The target is a cupin from Bacillaceae.

Target sequence: MKIYSFKQNTGKSIQKFNSQHVSIHPLLKPDEPFQIGYFYLEANSVLGMHPAMCDQLLMITSGSGWVRVEGEEKIVVEPGMAVFWEEGEMHESGSEDGMTAIVAEGSRLDPERYLPTN

Starting nanobody (VHH) sequence, numbered sequentially along the chain: EVQLVESGGGVVQPGGSLRLSCAASGFTFSRYAMYWYRQAAGIERELIARISSYGTKTYVDSVKGRFTISRDNSENTMYLQMNSLRAEDTGLYYCAKLKFQGFGSSTIIWGQGTLVTVSS

The two are predicted to dock like this:
Amino acid sequence: MKIYSFKQNTGKSIQKFNSQHVSIHPLLKPDEPFQIGYFYLEANSVLGMHPAMCDQLLMITSGSGWVRVEGEEKIVVEPGMAVFWEEGEMHESGSEDGMTAIVAEGSRLDPERYLPTN
Amino acid sequence: EVQLVESGGGVVQPGGSLRLSCAASGFTFSRYAMYWYRQAAGIERELIARISSYGTKTYVDSVKGRFTISRDNSENTMYLQMNSLRAEDTGLYYCAKLKFQGFGSSTIIWGQGTLVTVSS
Repeated sequence: MKIYSFKQNTGKSIQKFNSQHVSIHPLLKPDEPFQIGYFYLEANSVLGMHPAMCDQLLMITSGSGWVRVEGEEKIVVEPGMAVFWEEGEMHESGSEDGMTAIVAEGSRLDPERYLPTN
Repeated sequence: EVQLVESGGGVVQPGGSLRLSCAASGFTFSRYAMYWYRQAAGIERELIARISSYGTKTYVDSVKGRFTISRDNSENTMYLQMNSLRAEDTGLYYCAKLKFQGFGSSTIIWGQGTLVTVSS
């Protein structure tokens, strides 16, 4: 499991088109097909321990929660963190107070192309 | 059509070595994690080793230090080097890959298996 950052401080300011107070953080540009979903973890939720069926990138958008891999302690996650699991990694996630995230899934995501380590 | 063809099985004495191969076709091999499973008589197939598309290797405890998984993406081939073989390593050895079906869903694609017999 690797954790990356997409917080605004590593993003890019947009100056084109007379834009003001706007920035973008590139997330992914994989060369292979992938899917994107929106993930809702309600308060007191657990998505139980299971193997990643492909590369998975979980990009936290709101709330807070935790992630872990088999045999390891929970890591607290918050908005602007991206959690990466390789295909086959046993992992678990959850939230006490609720959390939302964007999940990207595909055969090869190459998250280090745009995402600095957290 | 995805095809996985194992080879290199045989009869070996305890303490001996074998090298298994898995020739893969019908998909972009370098994109996928690859797996070795084994099946002893009377039990379910067990995962024994995994190699990711990034080269990360994981093993079950019973084979750590004795078995080495590897891949050659230019030859579309995965390998299992088995050293210090024991009688309990006897079984059918399968290569496998996952086929992603959608969120929370996949299937396992199996080879036909290659037999390893460790006997004195």

All structures and binding effects here are predictions drawn from computer-modelled interfaces, and none has been measured.

What does R31→K do in the binder's CDR1? In the starting design, the first reference, R31 lies against target E32 and forms a salt bridge with it.

Result: The swap is predicted to be neutral and is not kept. K31 touches target E32 and R108 without the salt bridge, which suggests that this charge pair contributes little.

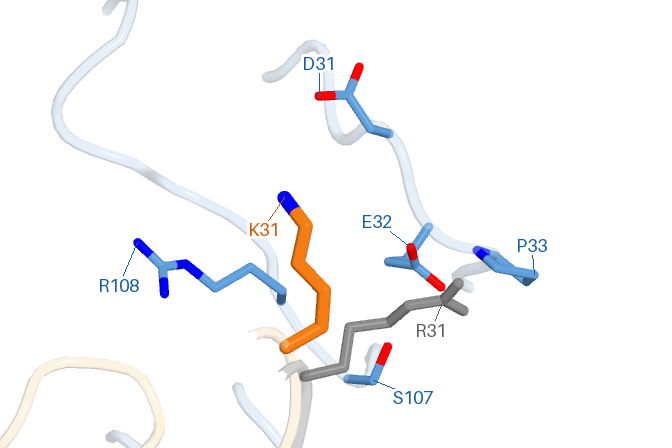
R31→K beside target E32, S107 and R108, with the old side chain in gray, the new one in orange and target residues in blue. The close-ups each come from a single predicted structure, whose polar contacts are dashed; only those that persist from model to model count as bonds in the text.

What happens with R50→G in CDR2? Binder R50 hydrogen-bonds to the backbone of target E87 and rests against G88.

Result: Predicted affinity is lower, so R50 stays. The mutant has no reliably modelled pose, but glycine has no side chain to reach this target loop, a likely cause of the loss.

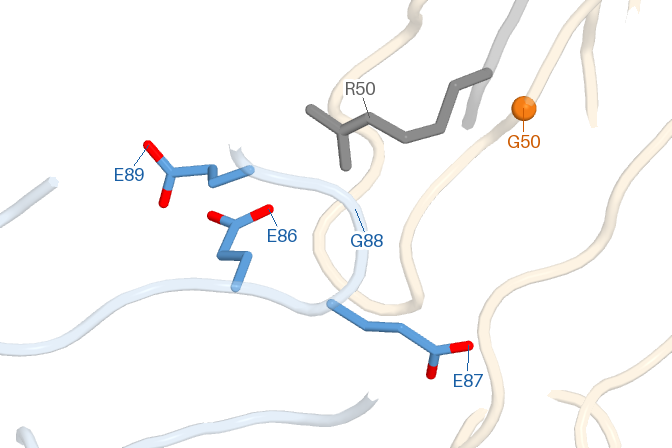
R50→G near target E86, E87 and G88.

How does A33→N in CDR1 fare? The binder's alanine sits against target E87.

Result: It is predicted to be strongly deleterious and is dropped. The complex is too uncertain to show new contacts. A spot that suits a methyl group may lack room for a larger, polar amide.

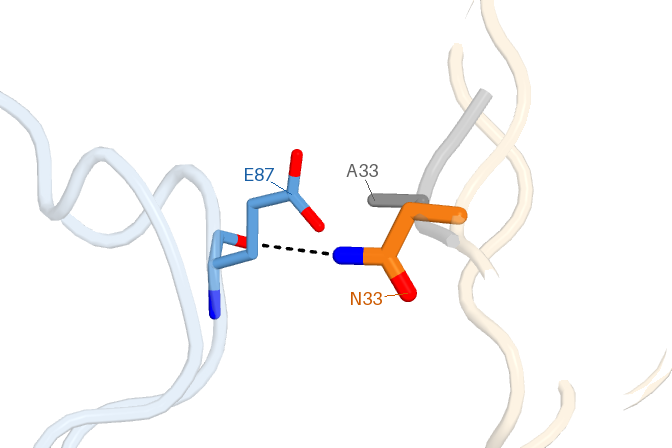
A33→N next to target E87.

What about R50→Y? This puts an aromatic ring in place of the binder arginine that contacts target G88 and the E87 backbone.

Result: The swap is expected to reduce affinity, and the reference stands. No dependable binding geometry emerges. Since neither glycine nor tyrosine substitutes, arginine's flexible reach and hydrogen-bond donors probably matter.

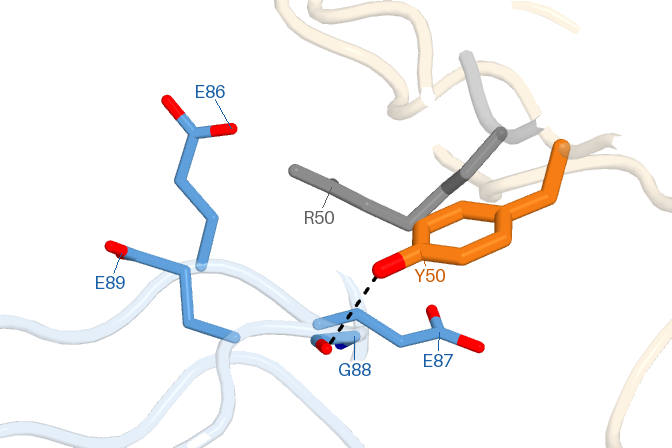
R50→Y alongside the target stretch from E86 to E89.

How does binding respond to S106→D in CDR3? Binder S106 touches target M53.

Result: This is predicted to impair binding and is set aside. The mutant's placement is uncertain, but a carboxylate would plausibly pay a price for shedding water beside a nonpolar methionine.

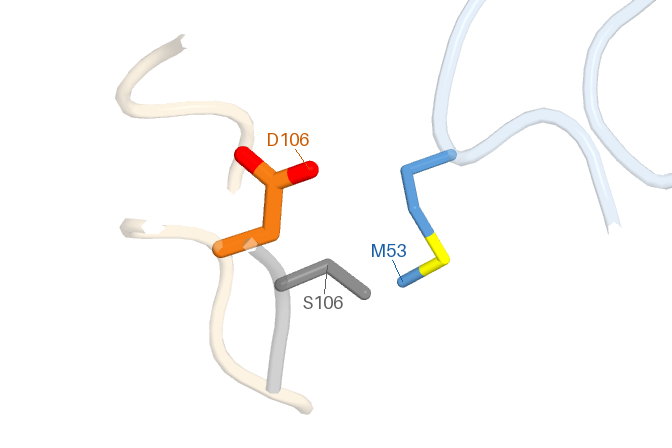
S106→D beside target M53.

And S106→A? Here the binder serine that touches target M53 loses its hydroxyl.

Result: Predicted affinity is higher, and this mutant becomes the reference. A106 still meets target M53, while binder R50 gains a salt bridge with target E86. A small nonpolar side chain probably suits the methionine better than a polar or charged one.

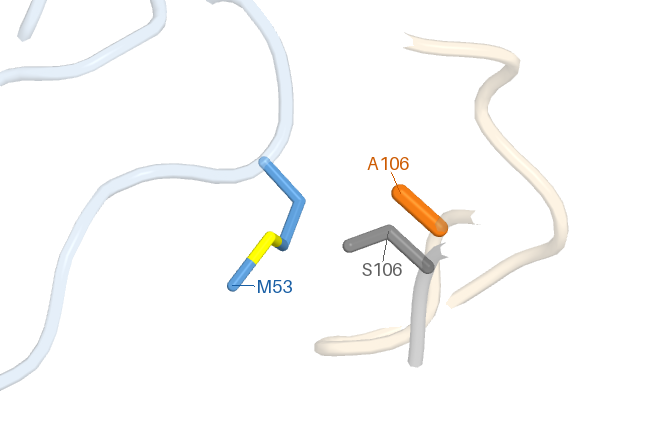
S106→A beside target M53.

What is the effect of Y35→G in CDR1? In the current reference, binder Y35 leans on target E87 and hydrogen-bonds to it.

Result: Predicted affinity is far lower, so Y35 remains. The mutant cannot be placed with confidence. Removing the tyrosine presumably deprives the glutamate of a partner and may leave a cavity.

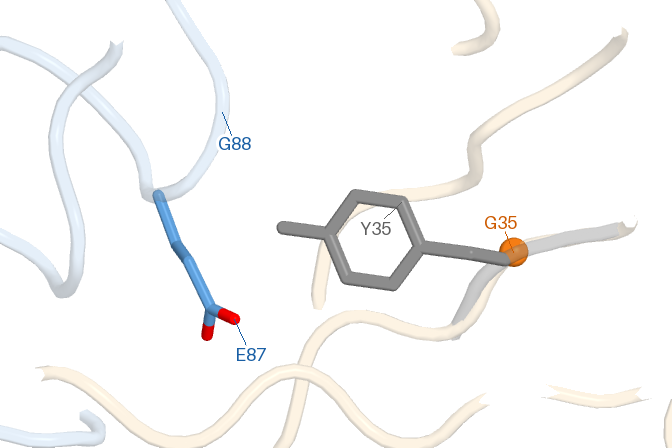
Y35→G, laid onto the reference's pose, near target E87 and G88.

What follows from S53→K in CDR2? Binder S53 hydrogen-bonds to target R108 through both backbone and side chain.

Result: The swap is expected to reduce affinity sharply and is discarded. There is no trustworthy pose to inspect. Lysine may be too large for the site, and it would also bring a positive charge close to target R108.

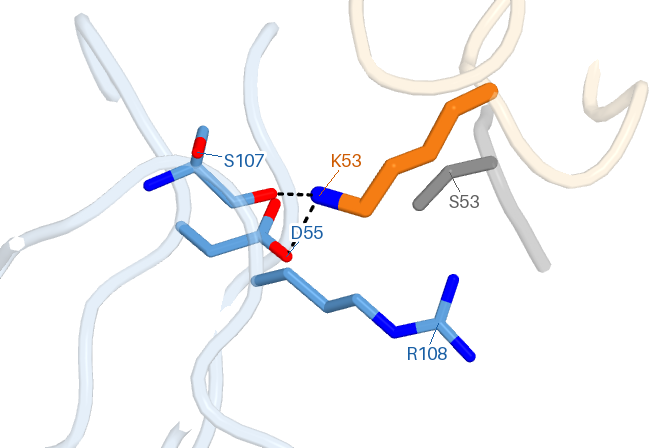
S53→K among target D55, S107 and R108.

What does S52→Y do one position earlier? The hydroxyl of binder S52 hydrogen-bonds to target E86.

Result: It is predicted to impair binding severely, and S52 is retained. The new contacts are unresolved. Tyrosine also has a hydroxyl, but carries it on a bulky ring, probably too far out to make the same bond.

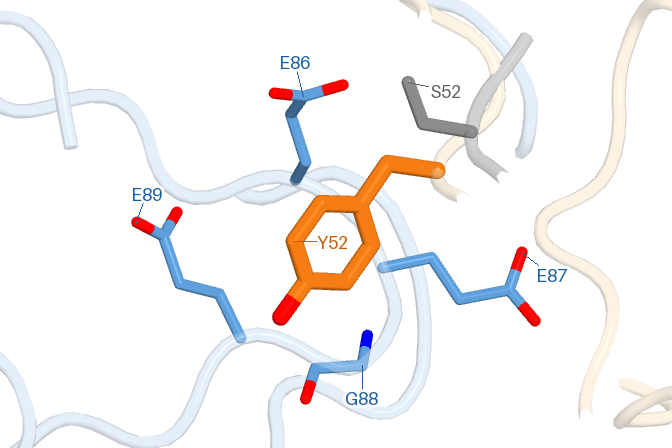
S52→Y near target E86, E87 and G88.

How does Y54→L in CDR2 compare with the reference? Binder Y54 nestles among target D55, F84, E86 and R108, and hydrogen-bonds to D55 and the backbone of D110.

Result: Predicted affinity is much lower, and the swap is left out. Although the modelling gives no firm pose, leucine can supply neither hydrogen bond and likely fills the site less well than a flat ring.

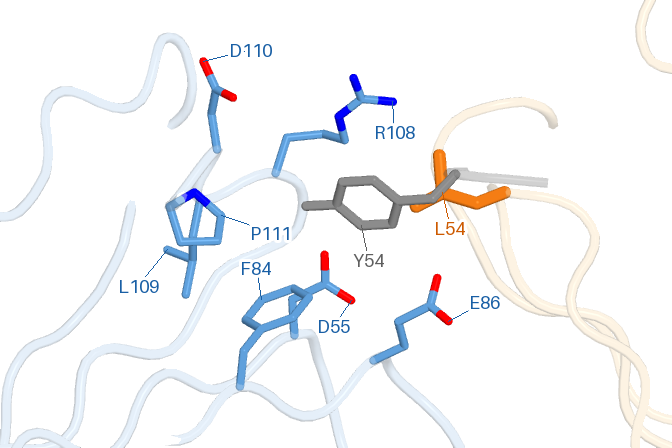
Y54→L with target D55, F84, E86, R108 and D110.

What comes of F100→Y in CDR3? The ring of binder F100 contacts target Q35, C54 and E105.

Result: The swap is predicted to improve binding greatly and joins A106 in the reference. Y100 keeps those contacts, adds target M53, and hydrogen-bonds to Q35 and E105. Elsewhere, binder R31 trades its salt bridge with target E32 for hydrogen bonds to target S107, and the backbone of binder A33 bonds to target E87. The gain likely comes from a hydroxyl that finds polar partners already beside the ring.

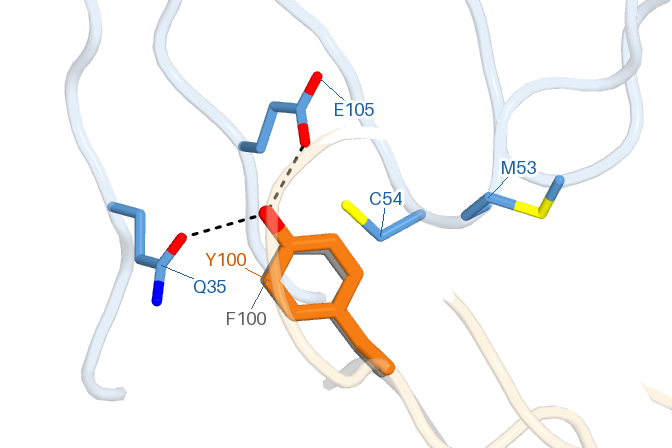
F100→Y with target Q35, M53, C54 and E105.

What about S52→A? This removes the hydroxyl from the binder serine that touches and hydrogen-bonds to target E86.

Result: The change is predicted to be deleterious and is not carried forward. A52 still touches target E86 but cannot make the bond. Binder S53 loses its backbone bond to target R108, and binder R31 loses one bond to target S107 while regaining the E32 salt bridge. Together with the larger loss for tyrosine, this suggests that position 52 needs both small size and a hydroxyl.

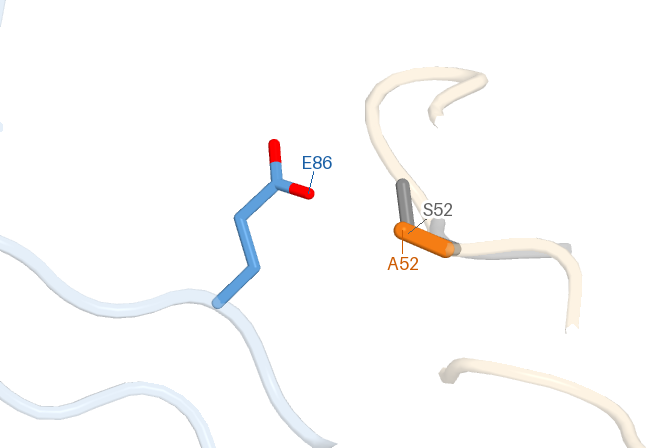
S52→A next to target E86.

How does Y54→D fare? Aspartate replaces the binder ring that contacts target F84, E86 and R108 and bonds to D55 and the D110 backbone.

Result: It is expected to reduce affinity greatly, so Y54 stays. The binding arrangement is uncertain. Aspartate likely forfeits the ring's packing and may be repelled by target D55 and E86, despite the nearby arginine.

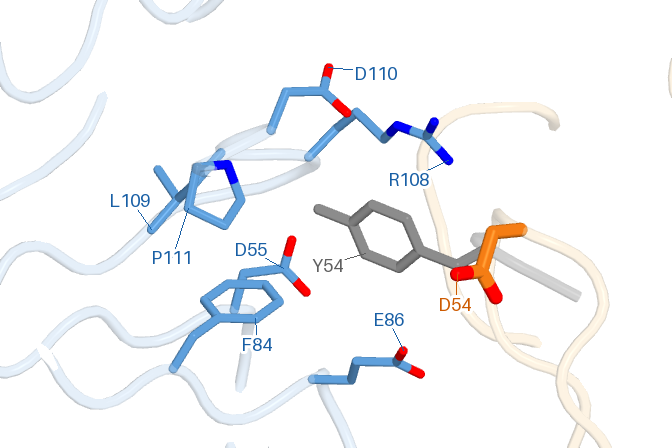
Y54→D, laid onto the reference's pose, with target D55, F84, E86, R108 and D110.

What happens with G104→L in CDR3? Binder G104 only grazes target M53 and E105.

Result: The swap is predicted to be beneficial and enters the reference alongside Y100 and A106. L104 reaches target H50. Binder R31 now also rests against target S107, while binder Y100 loses its packing with target Q35 but keeps the hydrogen bond. Leucine probably helps by covering surface that glycine leaves open.

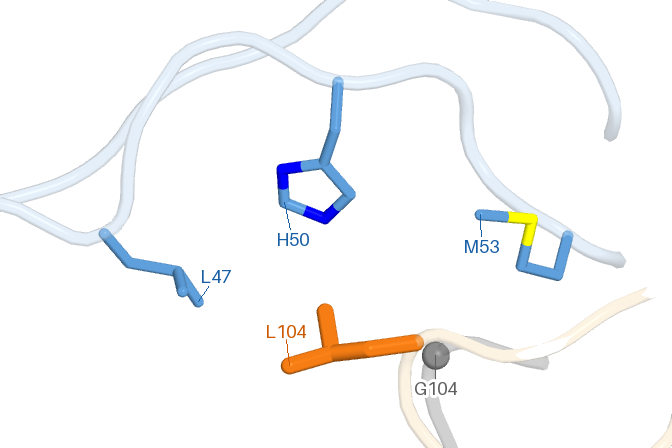
G104→L near target L47, H50 and M53.

What does S53→Y do? In this reference, binder S53 lies against target R108 and bonds to it through its own backbone.

Result: Predicted affinity is far lower, and serine is kept. Y53 touches target R108 and gains a hydrogen bond to D55, but the backbone bond disappears. Binder R31 loses its contacts with target S107, regains the E32 salt bridge and comes close to the like charge of R108. As with lysine, bulk here seems to disturb the surrounding fit, at a cost the new bonds do not repay.

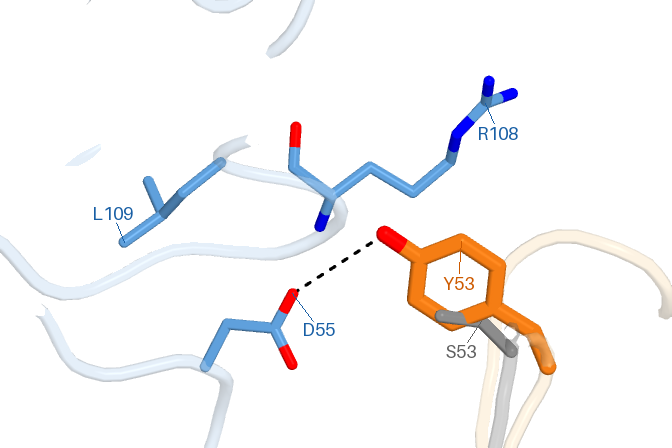
S53→Y with target D55, R108 and L109.

How does S105→Y in CDR3 affect binding? Binder S105 makes only glancing contact with target M53.

Result: It is predicted to be neutral, leaving the reference unchanged. Y105 likewise just brushes target M53, so the added ring apparently finds little to engage.

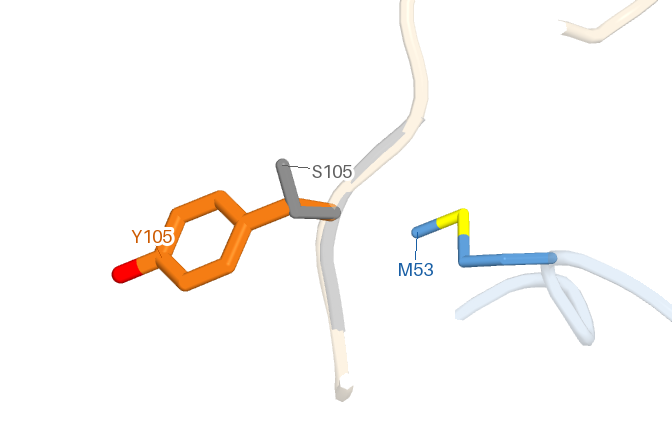
S105→Y near target M53.

The best design overall carries F100→Y + G104→L + S106→A, and its predicted affinity is far higher than that of the start, with a confidently modelled interface.

Its sequence: EVQLVESGGGVVQPGGSLRLSCAASGFTFSRYAMYWYRQAAGIERELIARISSYGTKTYVDSVKGRFTISRDNSENTMYLQMNSLRAEDTGLYYCAKLKYQGFLSATIIWGQGTLVTVSS

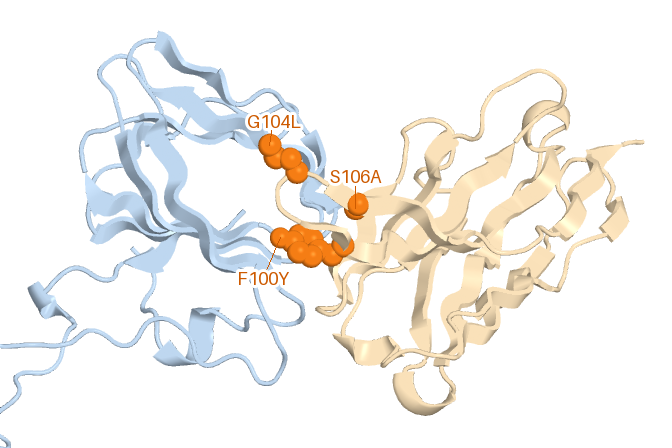
The whole final complex, with the target in pale blue, the binder in pale orange and side chains that differ from the start as orange spheres.

What, then, does this target want from a binder? The predictions favor hydrogen-bonding partners around target E86 and E87, supplied by binder Y35, R50, S52 and T56, though T56 is not varied here. They also favor tyrosine at binder position 54, where one side chain both packs and bonds to target D55 and the D110 backbone.

In CDR3, they favor tyrosine at 100 to pair with target Q35 and E105, leucine at 104 against target H50, and a small nonpolar residue at 106 beside target M53. Binder L98 and F103 add further packing, although no mutant tests them. Binder positions 31 and 105 each tolerate the one swap tried.

The predictions argue against larger side chains at binder positions 33, 52 and 53, against negative charge at 54 or 106, and against removing the hydrogen-bonding groups at 35, 50, 52 and 54.